Client: How can a small protein cover exposed hydrophobic side chains while accommodating the charged groups beside them? That is the problem at this site on ribosomal RNA large subunit methyltransferase H from Chloroflexota.

The target sequence is: MAKLSGQITVTAVGKIKAKHWRAAQDEYLKRLSRYTTIKLVEVKDVVGRGRPDEAAMAQEGETLLKASANVRRRIALTPTGKLLGSETFARFVQKEVEAYGRIAFLIGGPLGFSPDVLDQCPVQISLSPLTFTHELARVILLEQLYRAATIVAGEKYHK

The starting 63-residue minibinder is: QSKEEKLADLREFARHLARLVREGVLSEEQAEDELYEIARDNGLSADDFTDSSAAFFAYIRFS

Structure prediction before any mutation:
């Protein structure tokens, strides 16, 4: 029944503070659990806490890599990554899980990813080239992953 | 990125918001507010995205 039989981790900087975004995150995590082993790992947001931006990016990067150390493939969400339609994204996720077993999608903080993180992410995808909040990015990614799971399963959610 | 490219990207972004509205995650008003904030944060004025707002409503209704 689980068509994405491996493990998908979403490793993201920061916590969701708005109630409606948190409820959406929890709903899509619940739905996804029927199709795959899904995990959400939140890492500390350190930007604007009295550190130079470069040092904050480096610390966030170290924590992101540590929190995703147990995966065989990291996929970075970046504005300049490859834009995929929902059906192509579903096939991409299916192939990645089949090939690597444990994969992680990384969502950076406000300053994006350090070079060290990008060096450890052989694939970059984009939800949009526009600037938008990390809370919205996380919810859109989770909806797109749920949509991908239904496509792989041959279910009617995707239209 | 040109203004025209940003407007095209905004129309495509509206598809993400429309899906969230269809799922009951956002109201239409919340999705519209998000779209306007994204436009502003990307350097678009209200006059720039009047046509994009119309396309956004179409995406919400017809997905």
């Amino acid at each position: 029944m689980a068509k994405l039989s491996g493990q998908i981790t979403v490793t993201a900087v920061g916590k969701i503070k708005a109630k409606h975004w948190r409820a959406a995150q929890d709903e899509y995590l619940k739905r996804l659990s029927r199709y795959t082993t899904i995990k959400l790992v939140e890492v500390k947001d350190v930007v604007g806490r009295g550190r130079p931006d470069e040092a904050a990016m480096a610390q966030e990067g170290e924590t992101l890599l540590k929190a995703s150390a147990n995966v065989r493939r990291r996929i970075a969400l970046t504005p300049t990554g490859k834009l995929l339609g929902s059906e192509t994204f579903a096939r991409f996720v299916q192939k990645e899980v089949e090939a690597y077993g444990r994969i992680a999608f990384l969502i950076g903080g406000p300053l994006g990813f350090s070079p060290d993180v990008l060096d450890q992410c052989p694939v970059q995808i984009s939800l949009s080239p526009l600037t938008f909040t990390h809370e919205l990015a996380r919810v859109i990614l989770l909806e797109q992953l749920y949509r991908a799971a239904t496509i792989v399963a041959g279910e009617k959610y995707h239209k | 990125q040109s203004k025209e490219e940003k407007l095209a990207d905004l129309r495509e972004f509206a598809r993400h918001l429309a899906r969230l509205v269809r799922e009951g995650v956002l109201s239409e008003e919340q999705a519209e507010d998000e779209l306007y904030e994204i436009a502003r944060d990307n350097g678009l004025s209200a006059d720039d995205f009047t046509d994009s707002s119309a396309a956004f409503f179409a995406y919400i209704r017809f997905s």

Consultant: Burying nonpolar surface is generally favorable, but polar groups that lose water need new partners. All structures and outcomes here come from a model's predictions, not from experiments. Each candidate is made from and compared with the baseline, the best design so far.

Client: What does H16->A/R61->K do in the binder?

Consultant: Predicted affinity is about unchanged, so neither substitution is kept. Binder H16 hydrogen-bonds to the target's L127 backbone and rests against I140 and Q144, whereas alanine only grazes I140. Position 61 makes no lasting contact either way. The histidine's interactions appear dispensable.

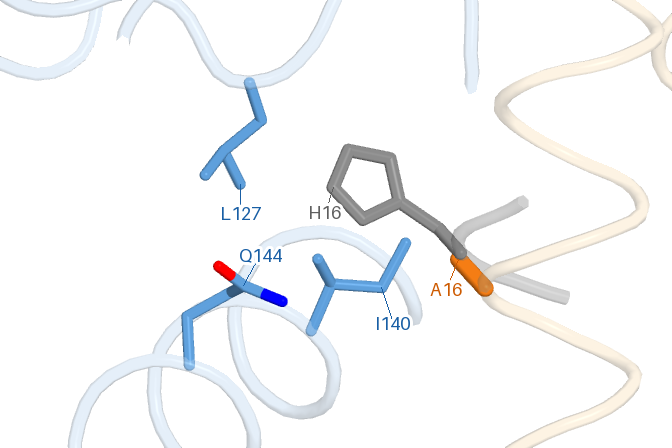
H16->A beside target L127, I140 and Q144, with the old side chain gray, the new one orange and target residues blue. Here and below, any dashes link polar atoms that lie close in one sampled model; the discussion ignores those that don't recur across predictions.

Client: And F13->D/N42->R?

Consultant: Predicted binding is far weaker, with no reliable placement of the binder. In the baseline, F13 sits against target S128, F132, L136 and I140, while binder N42 hydrogen-bonds to the target's T131 backbone. Burying aspartate in that greasy patch is probably costly, though arginine may contribute.

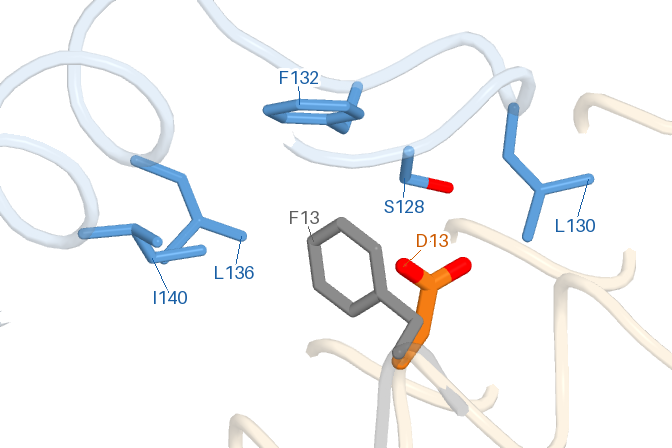
F13->D, overlaid on the earlier pose, near target F132, L136 and I140.

Client: How does H16->L/N42->S fare?

Consultant: It is inferior by the score. Leucine meets target Y28 and E143 instead of the histidine's partners. Serine keeps the hydrogen bond to target T131 but loses the close fit against it, and binder L17 leaves target L136. Either substitution could be responsible.

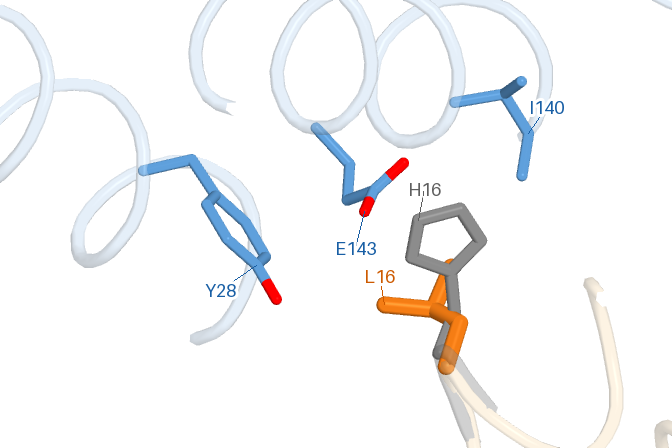
H16->L near target Y28, I140 and E143, with the old binder overlaid on the new pose.

Client: What about K6->V/E23->Q?

Consultant: Predicted affinity holds level, and the baseline stays. Position 6 only brushes target L130 either way. Glutamine replaces the salt bridge to target R31 with a hydrogen bond and still touches Y157, suggesting that a neutral polar partner can serve here.

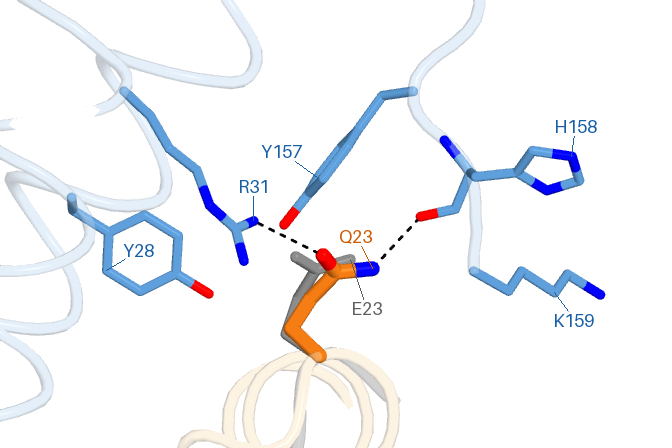
E23->Q beside target Y28, R31 and Y157.

Client: And F13->W/V25->D?

Consultant: Predicted affinity falls steeply, and no dependable complex emerges. Tryptophan may be too bulky for the phenylalanine's place, while aspartate puts a charge where valine covers target A24 and Y28. Their effects cannot be separated.

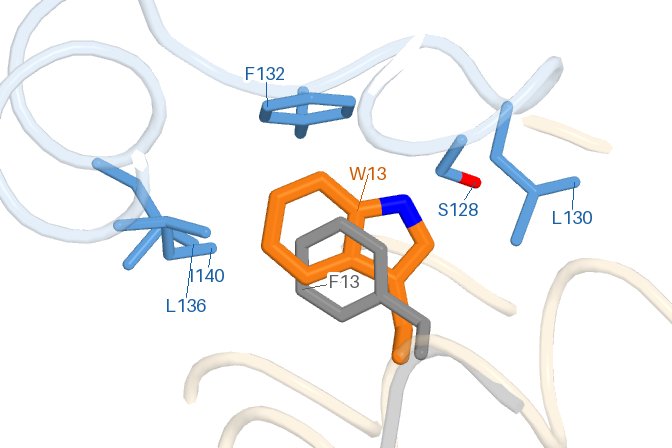
F13->W, overlaid on the earlier pose, near target F132, L136 and I140.

Client: What happens with K6->Q/N42->Y?

Consultant: This candidate is far inferior by the score. Glutamine makes no lasting contact, and tyrosine merely skims target L130, losing the asparagine's bond to the T131 backbone. Binder L10 also leaves target L130. A large ring plausibly fits poorly against this target loop.

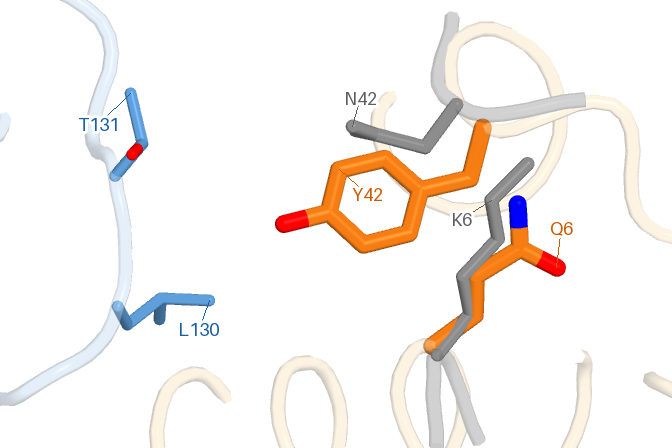
K6->Q/N42->Y near target L130 and T131, with the old binder overlaid on the new pose.

Client: And F13->M/F56->M?

Consultant: Predicted affinity rises, and both substitutions enter the baseline. M13 touches the same target residues as phenylalanine, and its flexible nonpolar chain may fit them more comfortably. Binder R19 gains a salt bridge to target E143, while binder H16 loses its backbone partner. Position 56 stays off the interface, but an indirect contribution remains possible.

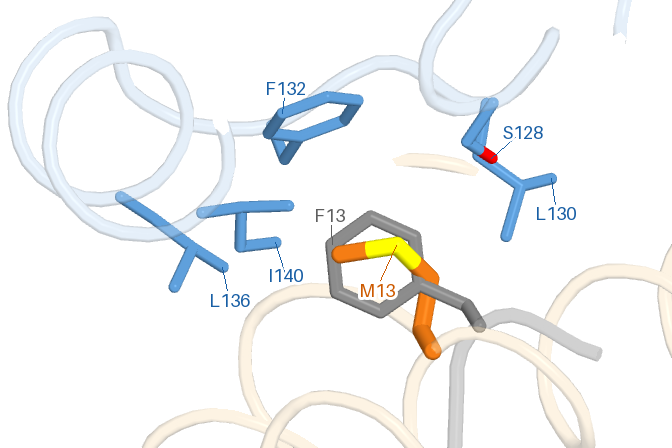
F13->M among target S128, F132, L136 and I140.

Client: How about L26->Y/E34->M?

Consultant: Predicted binding is much weaker, and the binder's placement becomes uncertain. In the baseline, L26 and E34 both lie against target W21, also reaching target H20 and L136 respectively. Changing both may spoil the fit around that tryptophan.

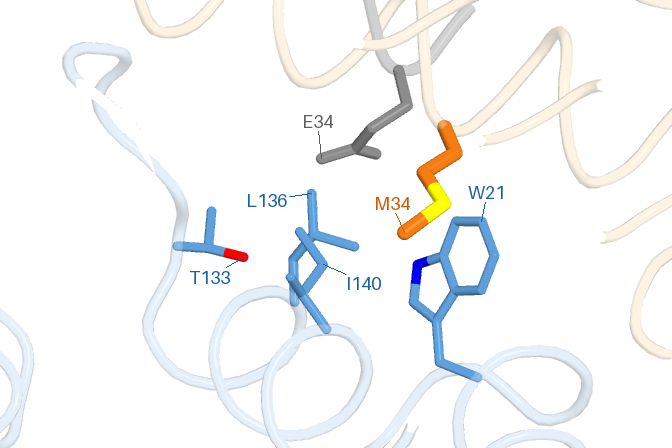
E34->M near target W21, T133 and L136.

Client: What does E23->D/A55->E give?

Consultant: Predicted affinity increases, so both are carried forward. The shorter aspartate keeps the salt bridge to target R31, adds a backbone hydrogen bond with it, and hydrogen-bonds to target Y28 and Y157. That network probably outweighs the nearby negative charge of target E143. Position 55 has no stable contact, though its effect is not isolated.

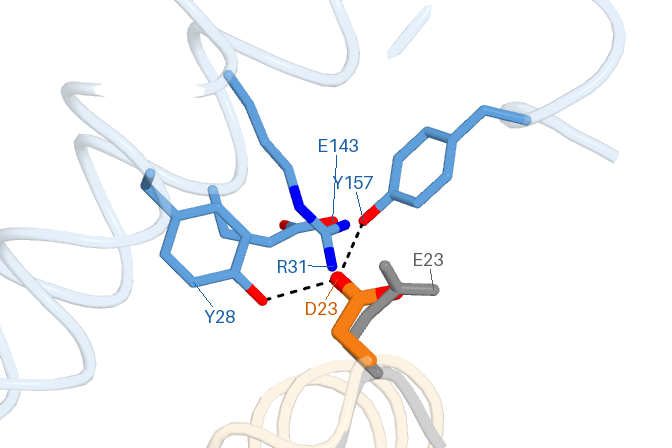
E23->D among target Y28, R31, E143 and Y157.

Client: And I38->F/N42->D?

Consultant: Predicted affinity decreases sharply. Isoleucine nestles against target L130 and F132, but phenylalanine only grazes L130 and T131. Aspartate loses the asparagine's contacts, perhaps because its side chain cannot donate a hydrogen bond. Added bulk, added charge or both may unseat the binder's second helix.

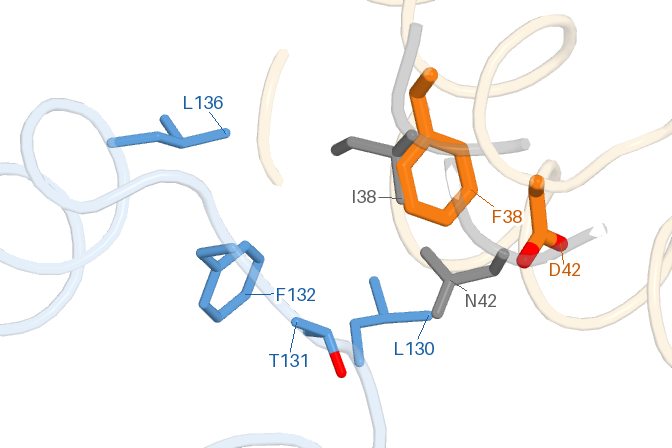
I38->F/N42->D beside target L130, T131 and F132.

Client: What about Q1->M/S63->H?

Consultant: It is superior by the score and becomes the baseline. Methionine settles against target P129, which glutamine only brushes. H63 makes a backbone hydrogen bond with target K159, where serine has no lasting contact. Either end of the binder could supply the gain.

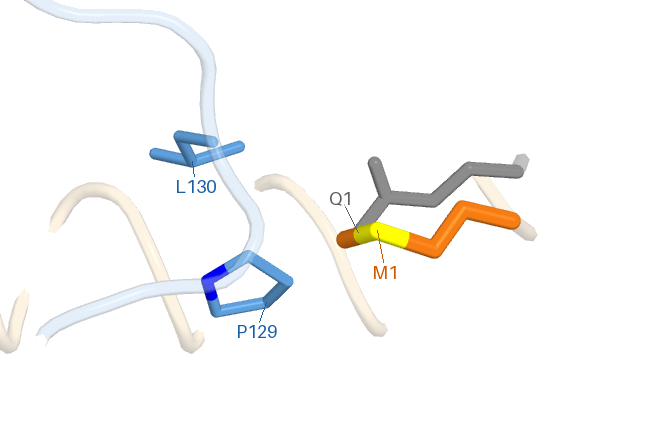
Q1->M beside target P129 and L130.

Client: How does D9->A/D23->T compare?

Consultant: Predicted binding is weaker. Alanine preserves the contacts with target P129 and L130. Threonine keeps its hydrogen bond to target Y28 but loses R31 and Y157, so the reduced polar network is the likelier cause.

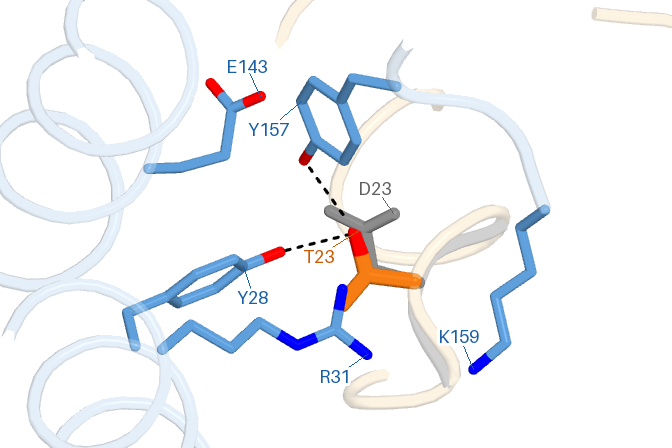
D23->T near target Y28, R31 and Y157.

Client: And D9->H/R22->K?

Consultant: The candidate is comparable by the score and is not adopted. Histidine lies against target P129 and L130 just as aspartate does. Lysine avoids the arginine's close approach to the positive target K159, while binder I38 loses target L130, with no evident net benefit.

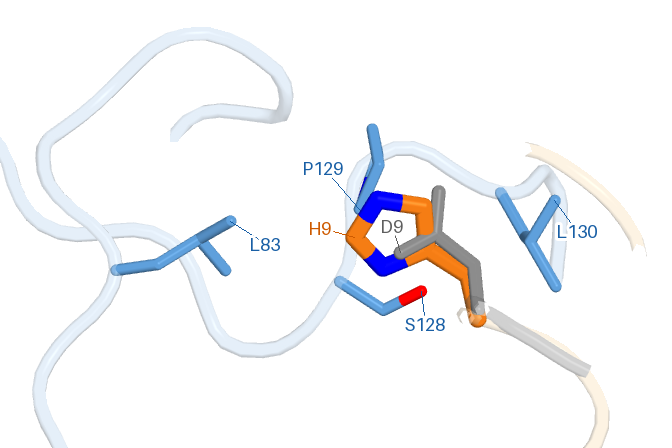
D9->H beside target P129 and L130.

Client: What follows from M13->R/L20->F?

Consultant: Predicted affinity falls greatly, leaving no trustworthy pose. Arginine brings charge to the methionine's hydrophobic patch, and phenylalanine may crowd the leucine's space against target Y28, V139 and E143. Either might be enough.

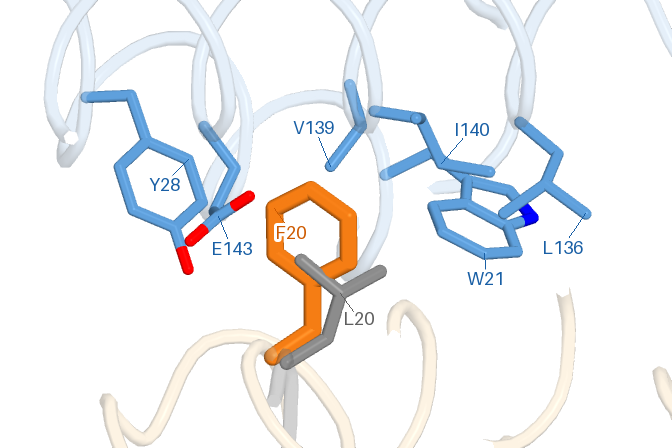
L20->F, overlaid on the earlier pose, near target Y28, V139 and E143.

Client: And R22->H/Q30->R?

Consultant: Predicted binding is much the same, so the baseline stands. R30 touches target H20 as glutamine does, and binder L20 gains target W21. Removing the binder's arginine near target K159 again brings no clear gain, suggesting that any repulsion is minor.

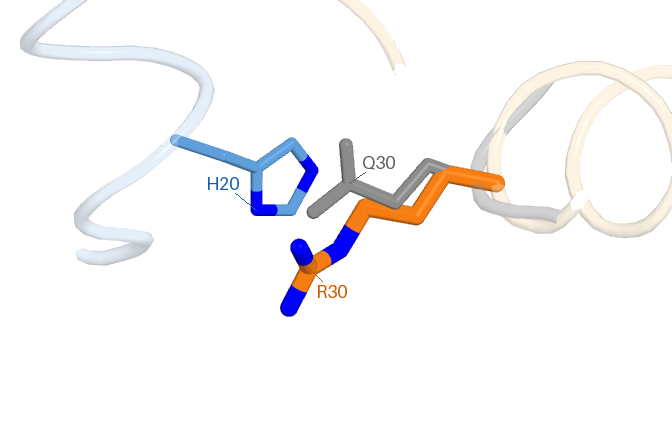
Q30->R beside target H20.

Client: How about D9->T/E34->K?

Consultant: It is far inferior by the score. Threonine still meets target P129 and L130, and lysine still meets target W21 and L136. Binder K6 loses target L130, but the contacts do not explain so large a drop. Charge reversal at position 34 is one possibility.

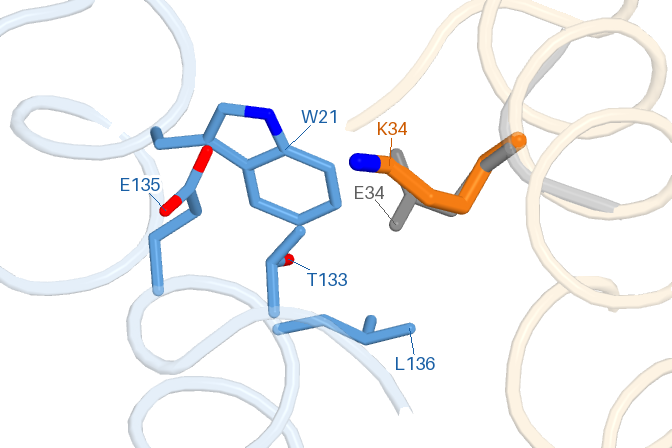
E34->K near target W21, E135 and L136.

Client: And L10->Y/E34->S?

Consultant: Predicted affinity is essentially steady, and neither is kept. Tyrosine retains target L130, although binder K6 and I38 lose it. Serine only skims target W21 and gives up L136. Glutamate thus seems inessential, so any harm from lysine there would more likely reflect its own charge or shape.

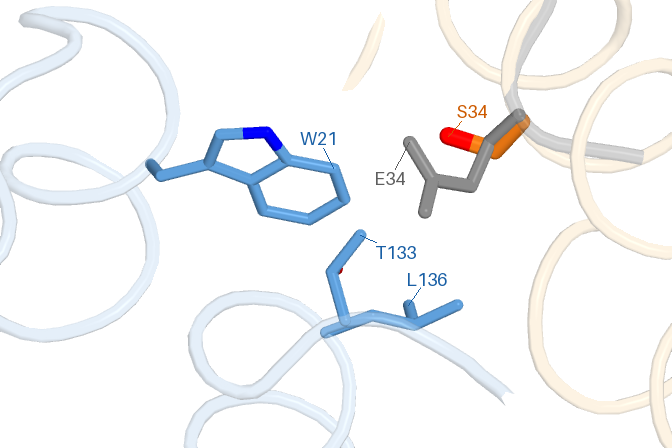
E34->S near target W21, T133 and L136.

Client: Which design is best overall?

Consultant: The one carrying Q1->M/F13->M/E23->D/A55->E/F56->M/S63->H. Its predicted binding is far stronger than the starting design's, and its interface is modelled with confidence.

Its sequence is: MSKEEKLADLREMARHLARLVRDGVLSEEQAEDELYEIARDNGLSADDFTDSSAEMFAYIRFH

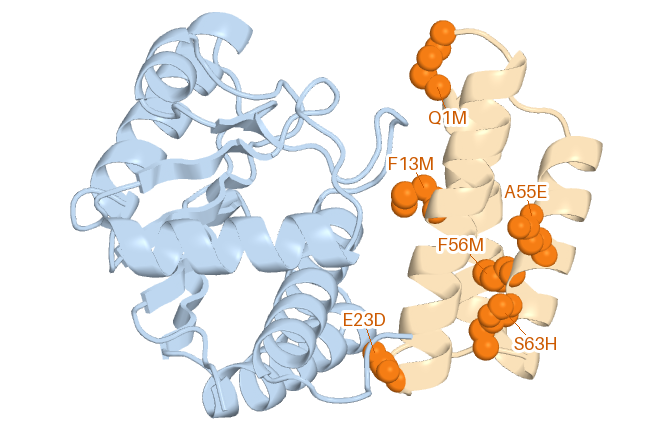
The final complex, with the target pale blue, the binder pale orange and side chains that differ from the start as orange spheres.

Client: So what does this target want from a binder?

Consultant: The predictions favor a hydrophobic center with well-placed polar groups around it, though paired substitutions make each assignment an inference. At the center, they favor flexible methionine at binder position 13 against target F132, L136 and I140, supported by the binder's aliphatic L20, V25, L26 and I38.

Around it, they favor a short acid at 23 for target Y28, R31 and Y157, and asparagine at 42 for the target's T131 backbone. Terminal contacts from binder M1 and H63 may add to these, while positions 9, 22 and 30 appear more permissive.

They argue against charge or extra bulk at 13, aromatic replacements at 20, 26, 38 and 42, aspartate at 25, charge at 42, and lysine at 34.